User: A tyrosine sits between a serine and an aspartate in a loop of my target, the divalent-cation tolerance protein CutA from Cyanobacteriota. What does the surface around it want from a 90-residue minibinder?

Target: MADPSAIWLVLTTEADADRAGTLAEALLQRRLVACVSLTPIHSLFHWQGELTRDNEVQLLLKTSEACLEPLRLALTELHSYDTPEWVSWQVETSPAYGAWARDAVSSDALPPAVSETPESGPPAG

Starting binder: QRQAWPEEVWLIMVRGFNEILEAMPRIAELARSEEEVDAVLDRLFGRVYDAVLREIEGQGEEVRERARRRNRRVYEAYRRRLLAALRARQ

A model of the two together, with the target as the first chain:
Amino acid sequence: MADPSAIWLVLTTEADADRAGTLAEALLQRRLVACVSLTPIHSLFHWQGELTRDNEVQLLLKTSEACLEPLRLALTELHSYDTPEWVSWQVETSPAYGAWARDAVSSDALPPAVSETPESGPPAG
Amino acid sequence: QRQAWPEEVWLIMVRGFNEILEAMPRIAELARSEEEVDAVLDRLFGRVYDAVLREIEGQGEEVRERARRRNRRVYEAYRRRLLAALRARQ
Repeated sequence: MADPSAIWLVLTTEADADRAGTLAEALLQRRLVACVSLTPIHSLFHWQGELTRDNEVQLLLKTSEACLEPLRLALTELHSYDTPEWVSWQVETSPAYGAWARDAVSSDALPPAVSETPESGPPAG
Repeated sequence: QRQAWPEEVWLIMVRGFNEILEAMPRIAELARSEEEVDAVLDRLFGRVYDAVLREIEGQGEEVRERARRRNRRVYEAYRRRLLAALRARQ
């Protein structure tokens, strides 16, 4: 059953803190995410037959279901990697947090006019 | 792949694409035809690509082809949005 407070989480990873911050700011400006958490991580993976180790920054994105496809497309436009990571899942939130998060985002095809700035700040999040 | 753009190149693209995106409501309002949309987008994306080319001067064709590919992909995505908005207005 549909939960009107339902929110989606999305993980993607950027090459460093500056890139992650710039990407996060762009996504927030487009109102495609309600919140972005940035976490330094140490990634290990095989690449071209070698175990590779990188310091990266993980972005945890909180958004609505309606914004998932526009957000995925925006990552292909803005992400510093050609094929950005996308891992997503739906979560439950408190009703107040979910309502705030849904009001913070917009899935409109064009960006909002300058006067569409949200009126209240986020709850702790 | 996981090959990140050089930071300076990437910033040019991100800032340029965001500036174009912010202009899109005005473009949709003023353009009278698909040809006018194309002309405006060609000019705006051309400026971004020219700035990228200046930043990667002396680098190989592979880097230039990566830049061309991303610029074209974003161009086409924004064009589709503008044409949809134009048709909705008419």

Model: Every structure and effect on binding described here is computed, not measured. The binder meets the target through its N-terminal loop and its first and third helices. Each variant is compared with the working design, meaning the best one so far.

User: Binder A4, in the N-terminal loop, rests against that tyrosine, target Y81. What does A4H do?

Model: Predicted affinity decreases. The variant cannot be placed reliably on the target, so it is only a guess that the histidine ring is too bulky here.

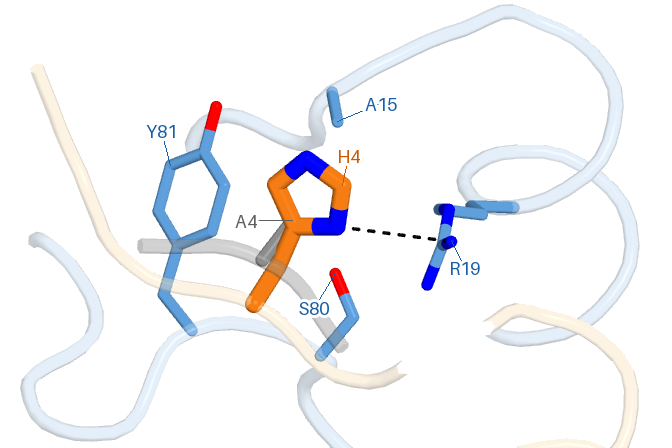
A4H with target A15, R19, S80 and Y81, showing the old side chain in gray, the new one in orange and the target's residues in blue. In every panel, a dashed line is a polar contact in that particular model; some don't hold up in repeat predictions, and the text doesn't count them.

User: In the third helix, binder R70 forms a salt bridge with target D82 and hydrogen bonds to the backbone of E77, H79 and Y81. What about R70I?

Model: The modelled interaction gets much weaker, and no dependable binding geometry emerges. An isoleucine side chain has neither charge nor hydrogen-bond donors, which probably accounts for the loss.

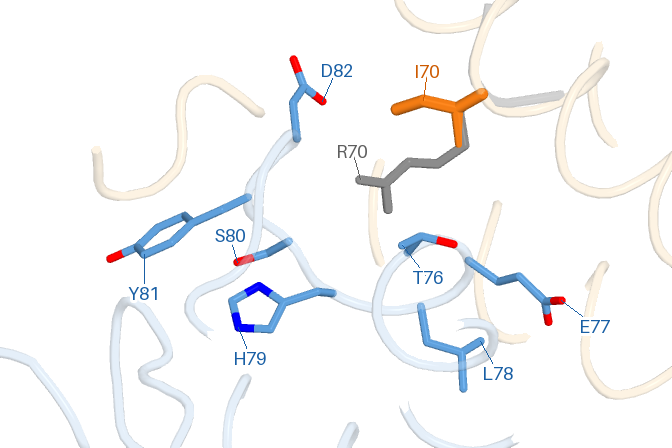
R70I, laid onto the earlier design's pose, with target residues T76 through D82.

User: Binder W5 lies against target S80, while its backbone hydrogen bonds to R19 and S80. How does W5L fare?

Model: It comes out ahead in the prediction and becomes the working design. Leucine keeps the backbone bonds and gives up the packing. Binder A4 now meets target S80, binder E22 hydrogen bonds to target Q29, and binder P25 reaches target A113. The smaller side chain may let the loop settle more comfortably.

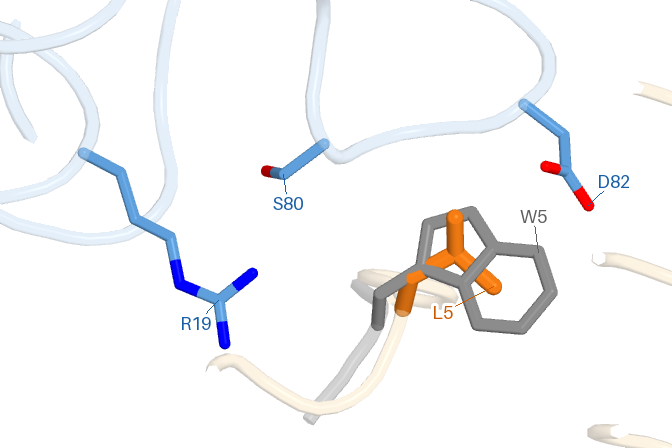
W5L with target R19, S80 and D82.

User: Binder R2 sits against target F45 and Y81 and pairs with the charge of E56. What happens with R2N?

Model: Predicted affinity is about the same, and R2 stays. Asparagine instead contacts target T83 and hydrogen bonds to its backbone, while binder W10 loses its packing against target L78. The new contacts may compensate for the old.

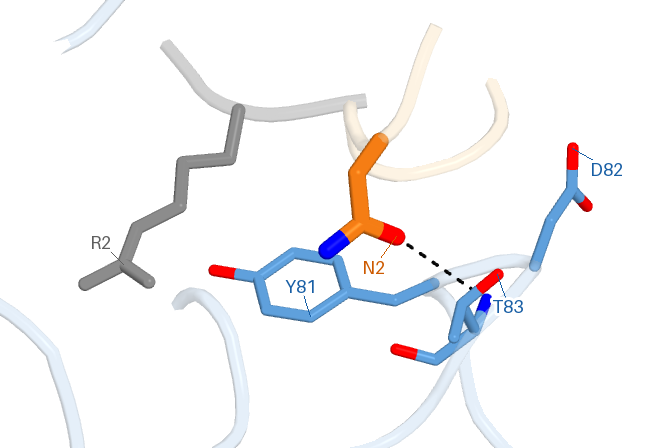
R2N, with the old binder laid onto the new pose, beside target Y81, D82 and T83.

User: Binder P25, in the first helix, nestles against target P111 and A113. And P25L?

Model: This substitution is predicted to diminish binding. Leucine meets target L110 instead, and distant contacts shift: the third helix gains some, but binder W10 loses target H79 and binder E22 loses target Q29. The longer side chain may alter how the binder is seated.

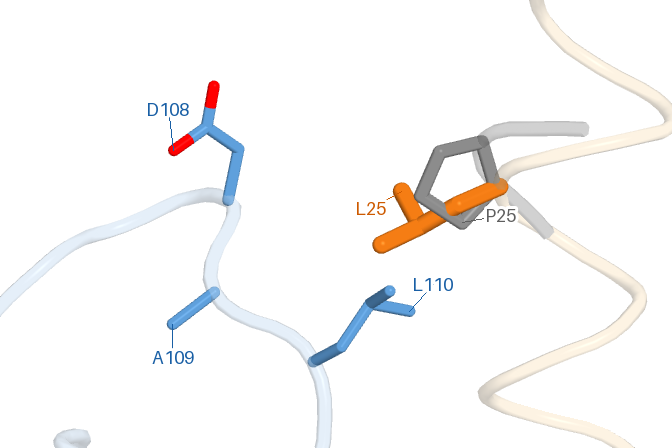
P25L, with the old binder laid onto the new pose, beside target D108, A109 and L110.

User: Binder F17 only grazes target R30 and E77. What does F17R give?

Model: A large decrease in predicted affinity, with no trustworthy placement on the target. The faint original contacts don't explain that. Phenylalanine may support the binder's own fold, or arginine may be repelled by target R30.

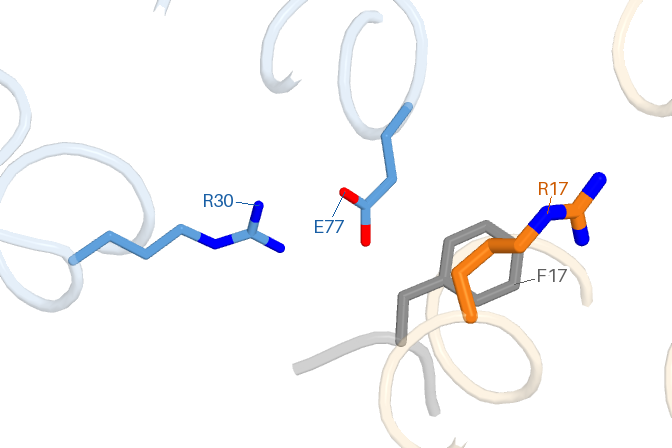
F17R with target R30 and E77.

User: Binder P6, in the N-terminal loop, brushes target R19. How about P6A?

Model: It comes out behind in the prediction. Alanine makes equally little contact, and binder W10 no longer packs against target L78 or H79. Proline restricts the backbone, so it may help position the start of the first helix.

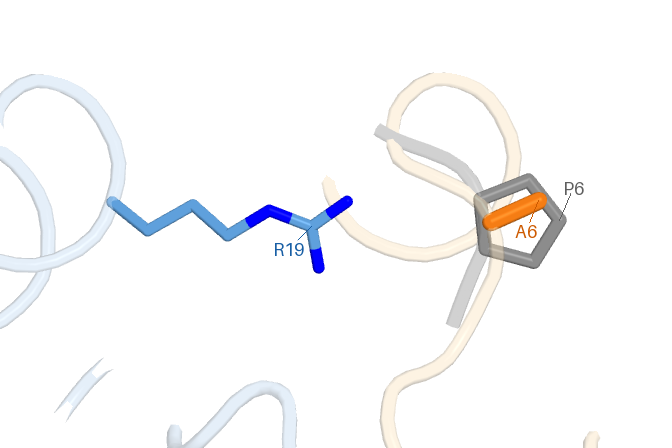
P6A with target R19.

User: Back at binder P25, against target P111 and A113, what does P25V do?

Model: The modelled interaction gets weaker. Valine only skims target L110 and P111. Binder A28 gains contact with target L110, but other contacts go, including binder E22's bond to target Q29. Since leucine also falls behind, proline's shape seems to matter more than hydrophobicity alone.

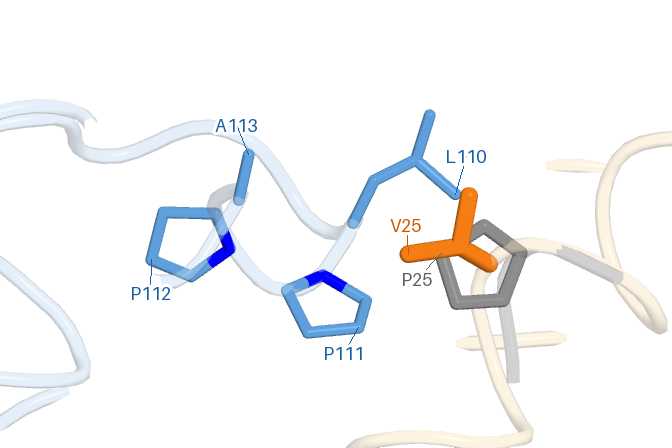
P25V with target L110, P111, P112 and A113.

User: Binder A4 now touches target S80 and Y81. What follows from A4K?

Model: Predicted affinity decreases. Lysine keeps those neighbours and reaches target A15 and R19, and binder Q3 gains a backbone bond to target D82, but binder P25 loses target P111. That loss, or a positive charge beside target R19, may outweigh the added contacts.

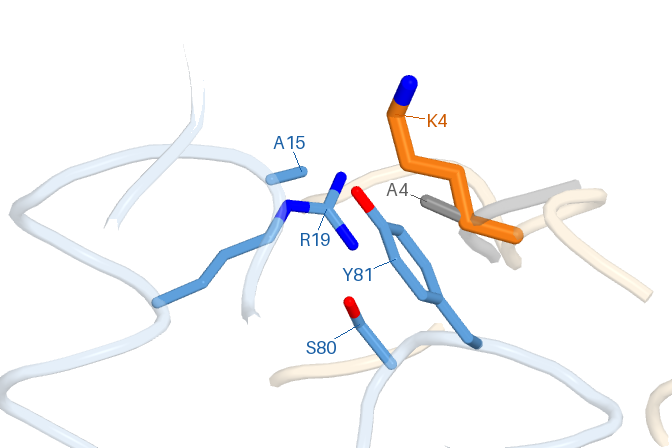
A4K with target A15, R19, S80 and Y81.

User: Binder E7, early in the first helix, lies near target D18, which is also negative. What about E7R?

Model: It is predicted to boost binding and joins W5L in the working design. Arginine forms a salt bridge with target D18. Turning repulsion into attraction is the likely benefit, even though binder W10's packing against target L78 and binder E22's bond to target Q29 disappear.

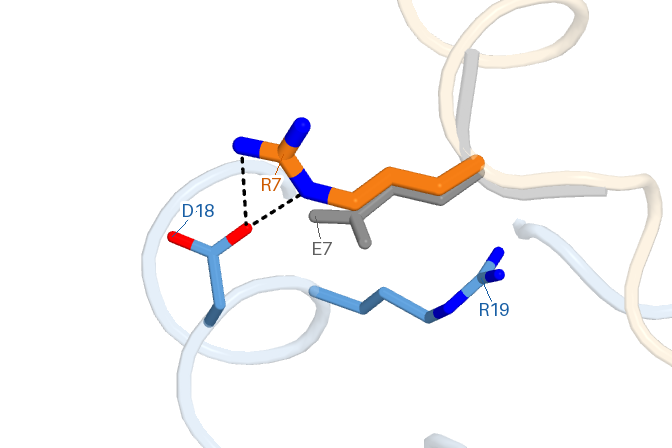
E7R with target D18 and R19.

User: Binder R70 still engages target D82 and the backbone of E77, H79 and Y81. How does R70N compare?

Model: It comes out far behind in the prediction. Asparagine hardly reaches target D82, the backbone bonds vanish, and binder W10 loses target H79. Polarity is apparently not enough without arginine's length and charge.

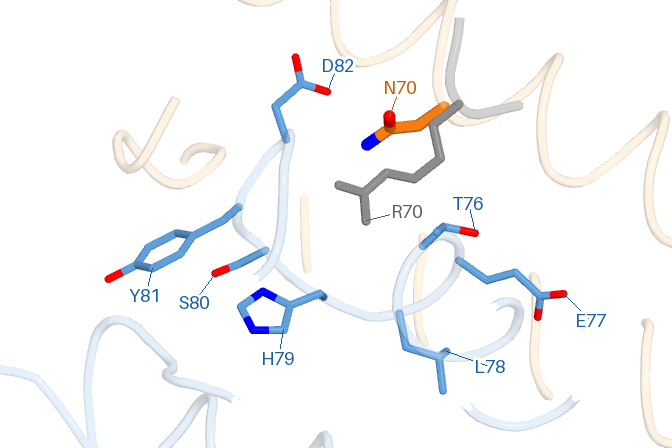
R70N with target residues T76 through D82.

User: In this working design, binder A4 leans on target Y81. What does A4S do?

Model: Predicted affinity decreases sharply. Serine contacts target S80 in place of Y81, and binder W10 loses target H79. Histidine, lysine and serine are all more polar than alanine, which suggests a preference for a plain methyl group, though the contacts don't explain so large a drop.

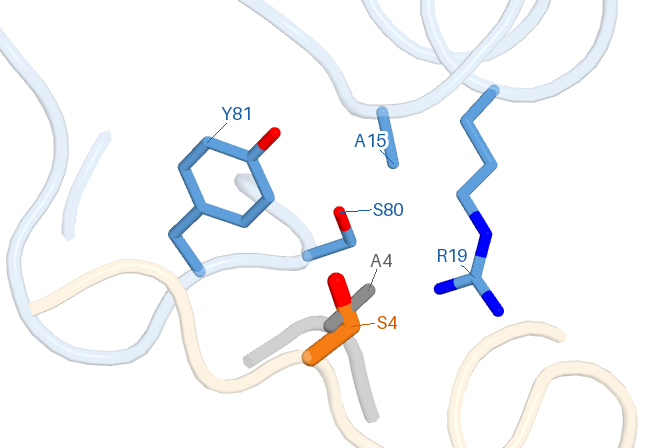
A4S with target A15, R19, S80 and Y81.

User: And R70V, at the binder arginine that links target D82 with the nearby backbone?

Model: It is predicted to diminish binding greatly. Valine makes only glancing contact with target T76. Binder R66 gains a bond to the backbone of target S80, while binder W10 loses target H79. As with isoleucine and asparagine, the likely cause is losing the arginine's polar network.

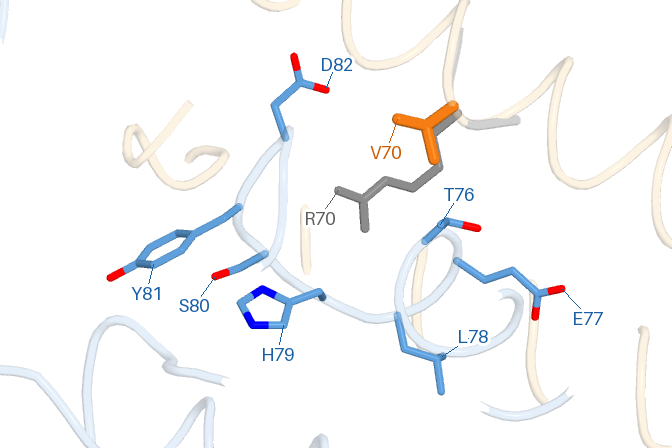
R70V with target residues T76 through D82.

User: Binder L5 holds target R19 and S80 through its backbone. What happens with L5K?

Model: The modelled interaction gets far weaker. Lysine keeps those bonds, adding a salt bridge to target D82 and a bond to the backbone of H79. However, binder R70 loses its bonds to target E77 and H79, and binder W10 also loses that histidine. Lysine may be competing for a site that R70 fills better.

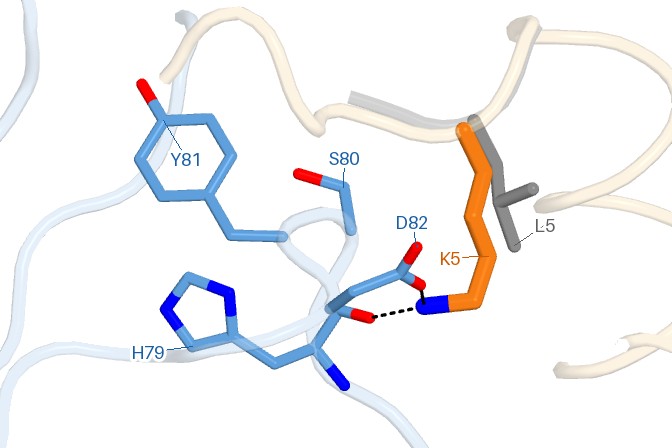
L5K with target H79, S80, Y81 and D82.

User: Binder A28 is just within reach of target L110. What about A28M?

Model: It comes out about level in the prediction, so alanine stays. Methionine settles against target L110 and binder R73 against target T76, but binder P25 loses target P111. The gains and the loss may cancel.

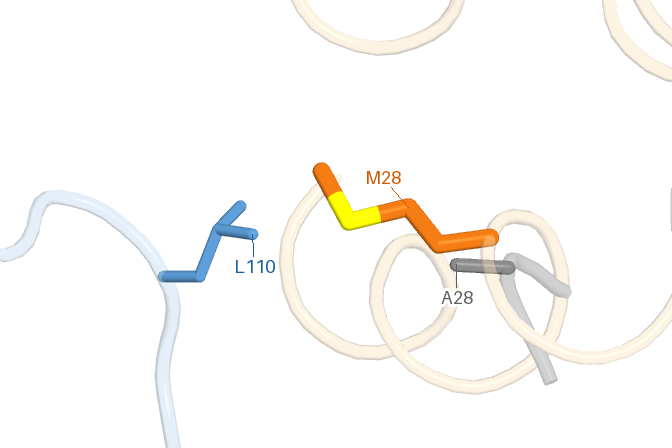
A28M with target L110.

User: Binder N18 hydrogen bonds to target R30. How does N18D fare?

Model: The modelled interaction is essentially unchanged, and asparagine is retained. The new aspartate makes a salt bridge with target R30. The cost of taking a charged group partly out of water may offset the added attraction.

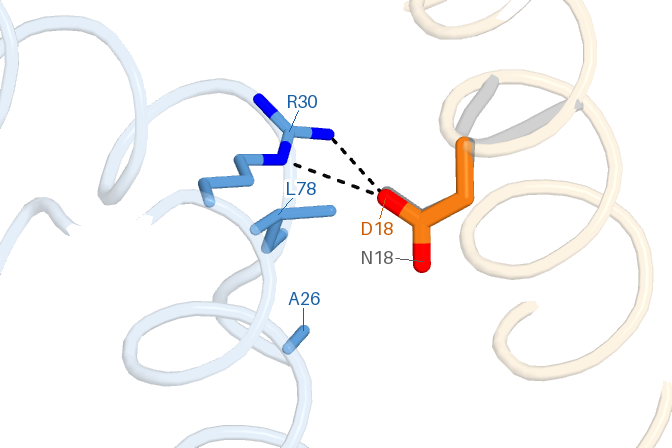
N18D with target A26, R30 and L78.

User: Binder W10 contacts target R19, T22, H79 and S80 and hydrogen bonds to the backbone of L78. What does W10V do?

Model: Predicted affinity hardly moves, and W10 stays. Valine keeps only target S80, but binder R7, V14 and N18 gain contacts with target R19, T22 and Q29, respectively. The rest of the helix seems able to make up for the missing ring.

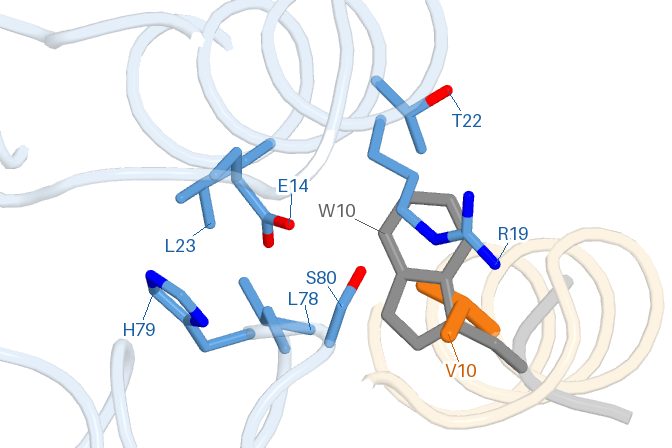
W10V with target E14, R19, T22, L23, L78, H79 and S80.

User: Binder L21 lies against target R30 and P111. And L21F?

Model: Predicted affinity increases, and the substitution enters the working design. Phenylalanine has the same partners, so the contacts alone don't explain the gain. Its flat ring may fit more fully against the arginine and proline.

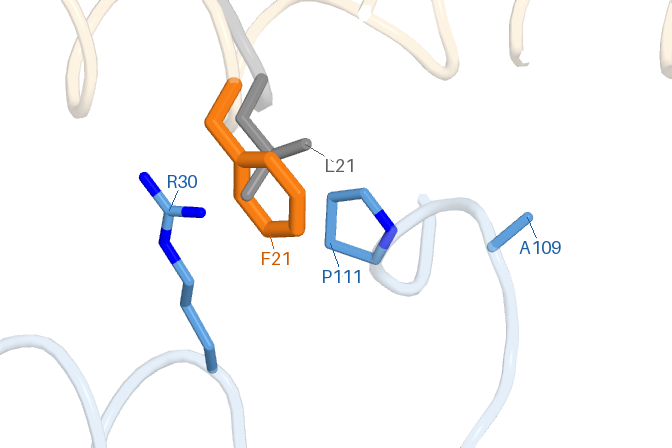
L21F with target R30, A109 and P111.

User: Which design is best overall?

Model: W5L+E7R+L21F, which comes out far ahead of the start in the prediction and has a confidently modelled interface. In this structure, binder R7 rests against target R19 and its salt bridge to target D18 is absent, so removing the repulsion may matter more than that particular pairing.

Final binder: QRQALPREVWLIMVRGFNEIFEAMPRIAELARSEEEVDAVLDRLFGRVYDAVLREIEGQGEEVRERARRRNRRVYEAYRRRLLAALRARQ

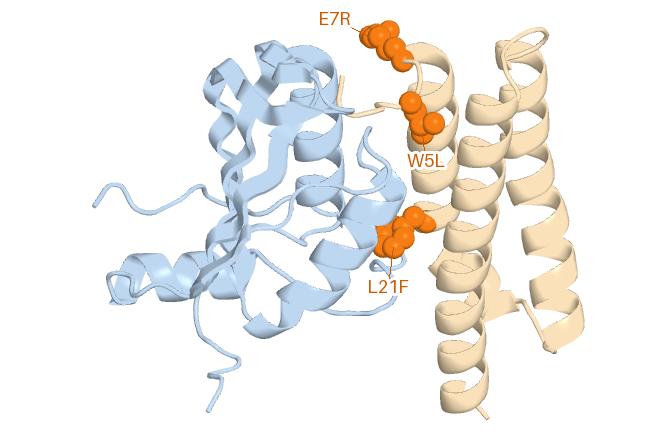
The whole final complex, with the target pale blue, the binder pale orange and the side chains that differ from the start as orange spheres.

User: So what does this target want from a binder?

Model: The predictions most clearly favor arginine at binder position 70, reaching target D82 and the backbone of E77, H79 and Y81. Around it, binder R66, R73, V74 and Y78 also contact the target, though no variant tests them.

In the binder's N-terminal loop, they favor alanine at 4 against target Y81, leucine at 5 with its backbone bonded to target R19 and S80, and proline at 6. Along the first helix, they favor arginine over glutamate at 7, phenylalanine at 21 against target R30 and P111, and proline at 25. Binder positions 2, 10, 18 and 28 each tolerate the alternative tried.

The predictions argue against shorter, uncharged side chains at binder position 70, polar ones at 4, lysine at 5 and arginine at 17. They also suggest that a new contact is worth little if it displaces one already in place.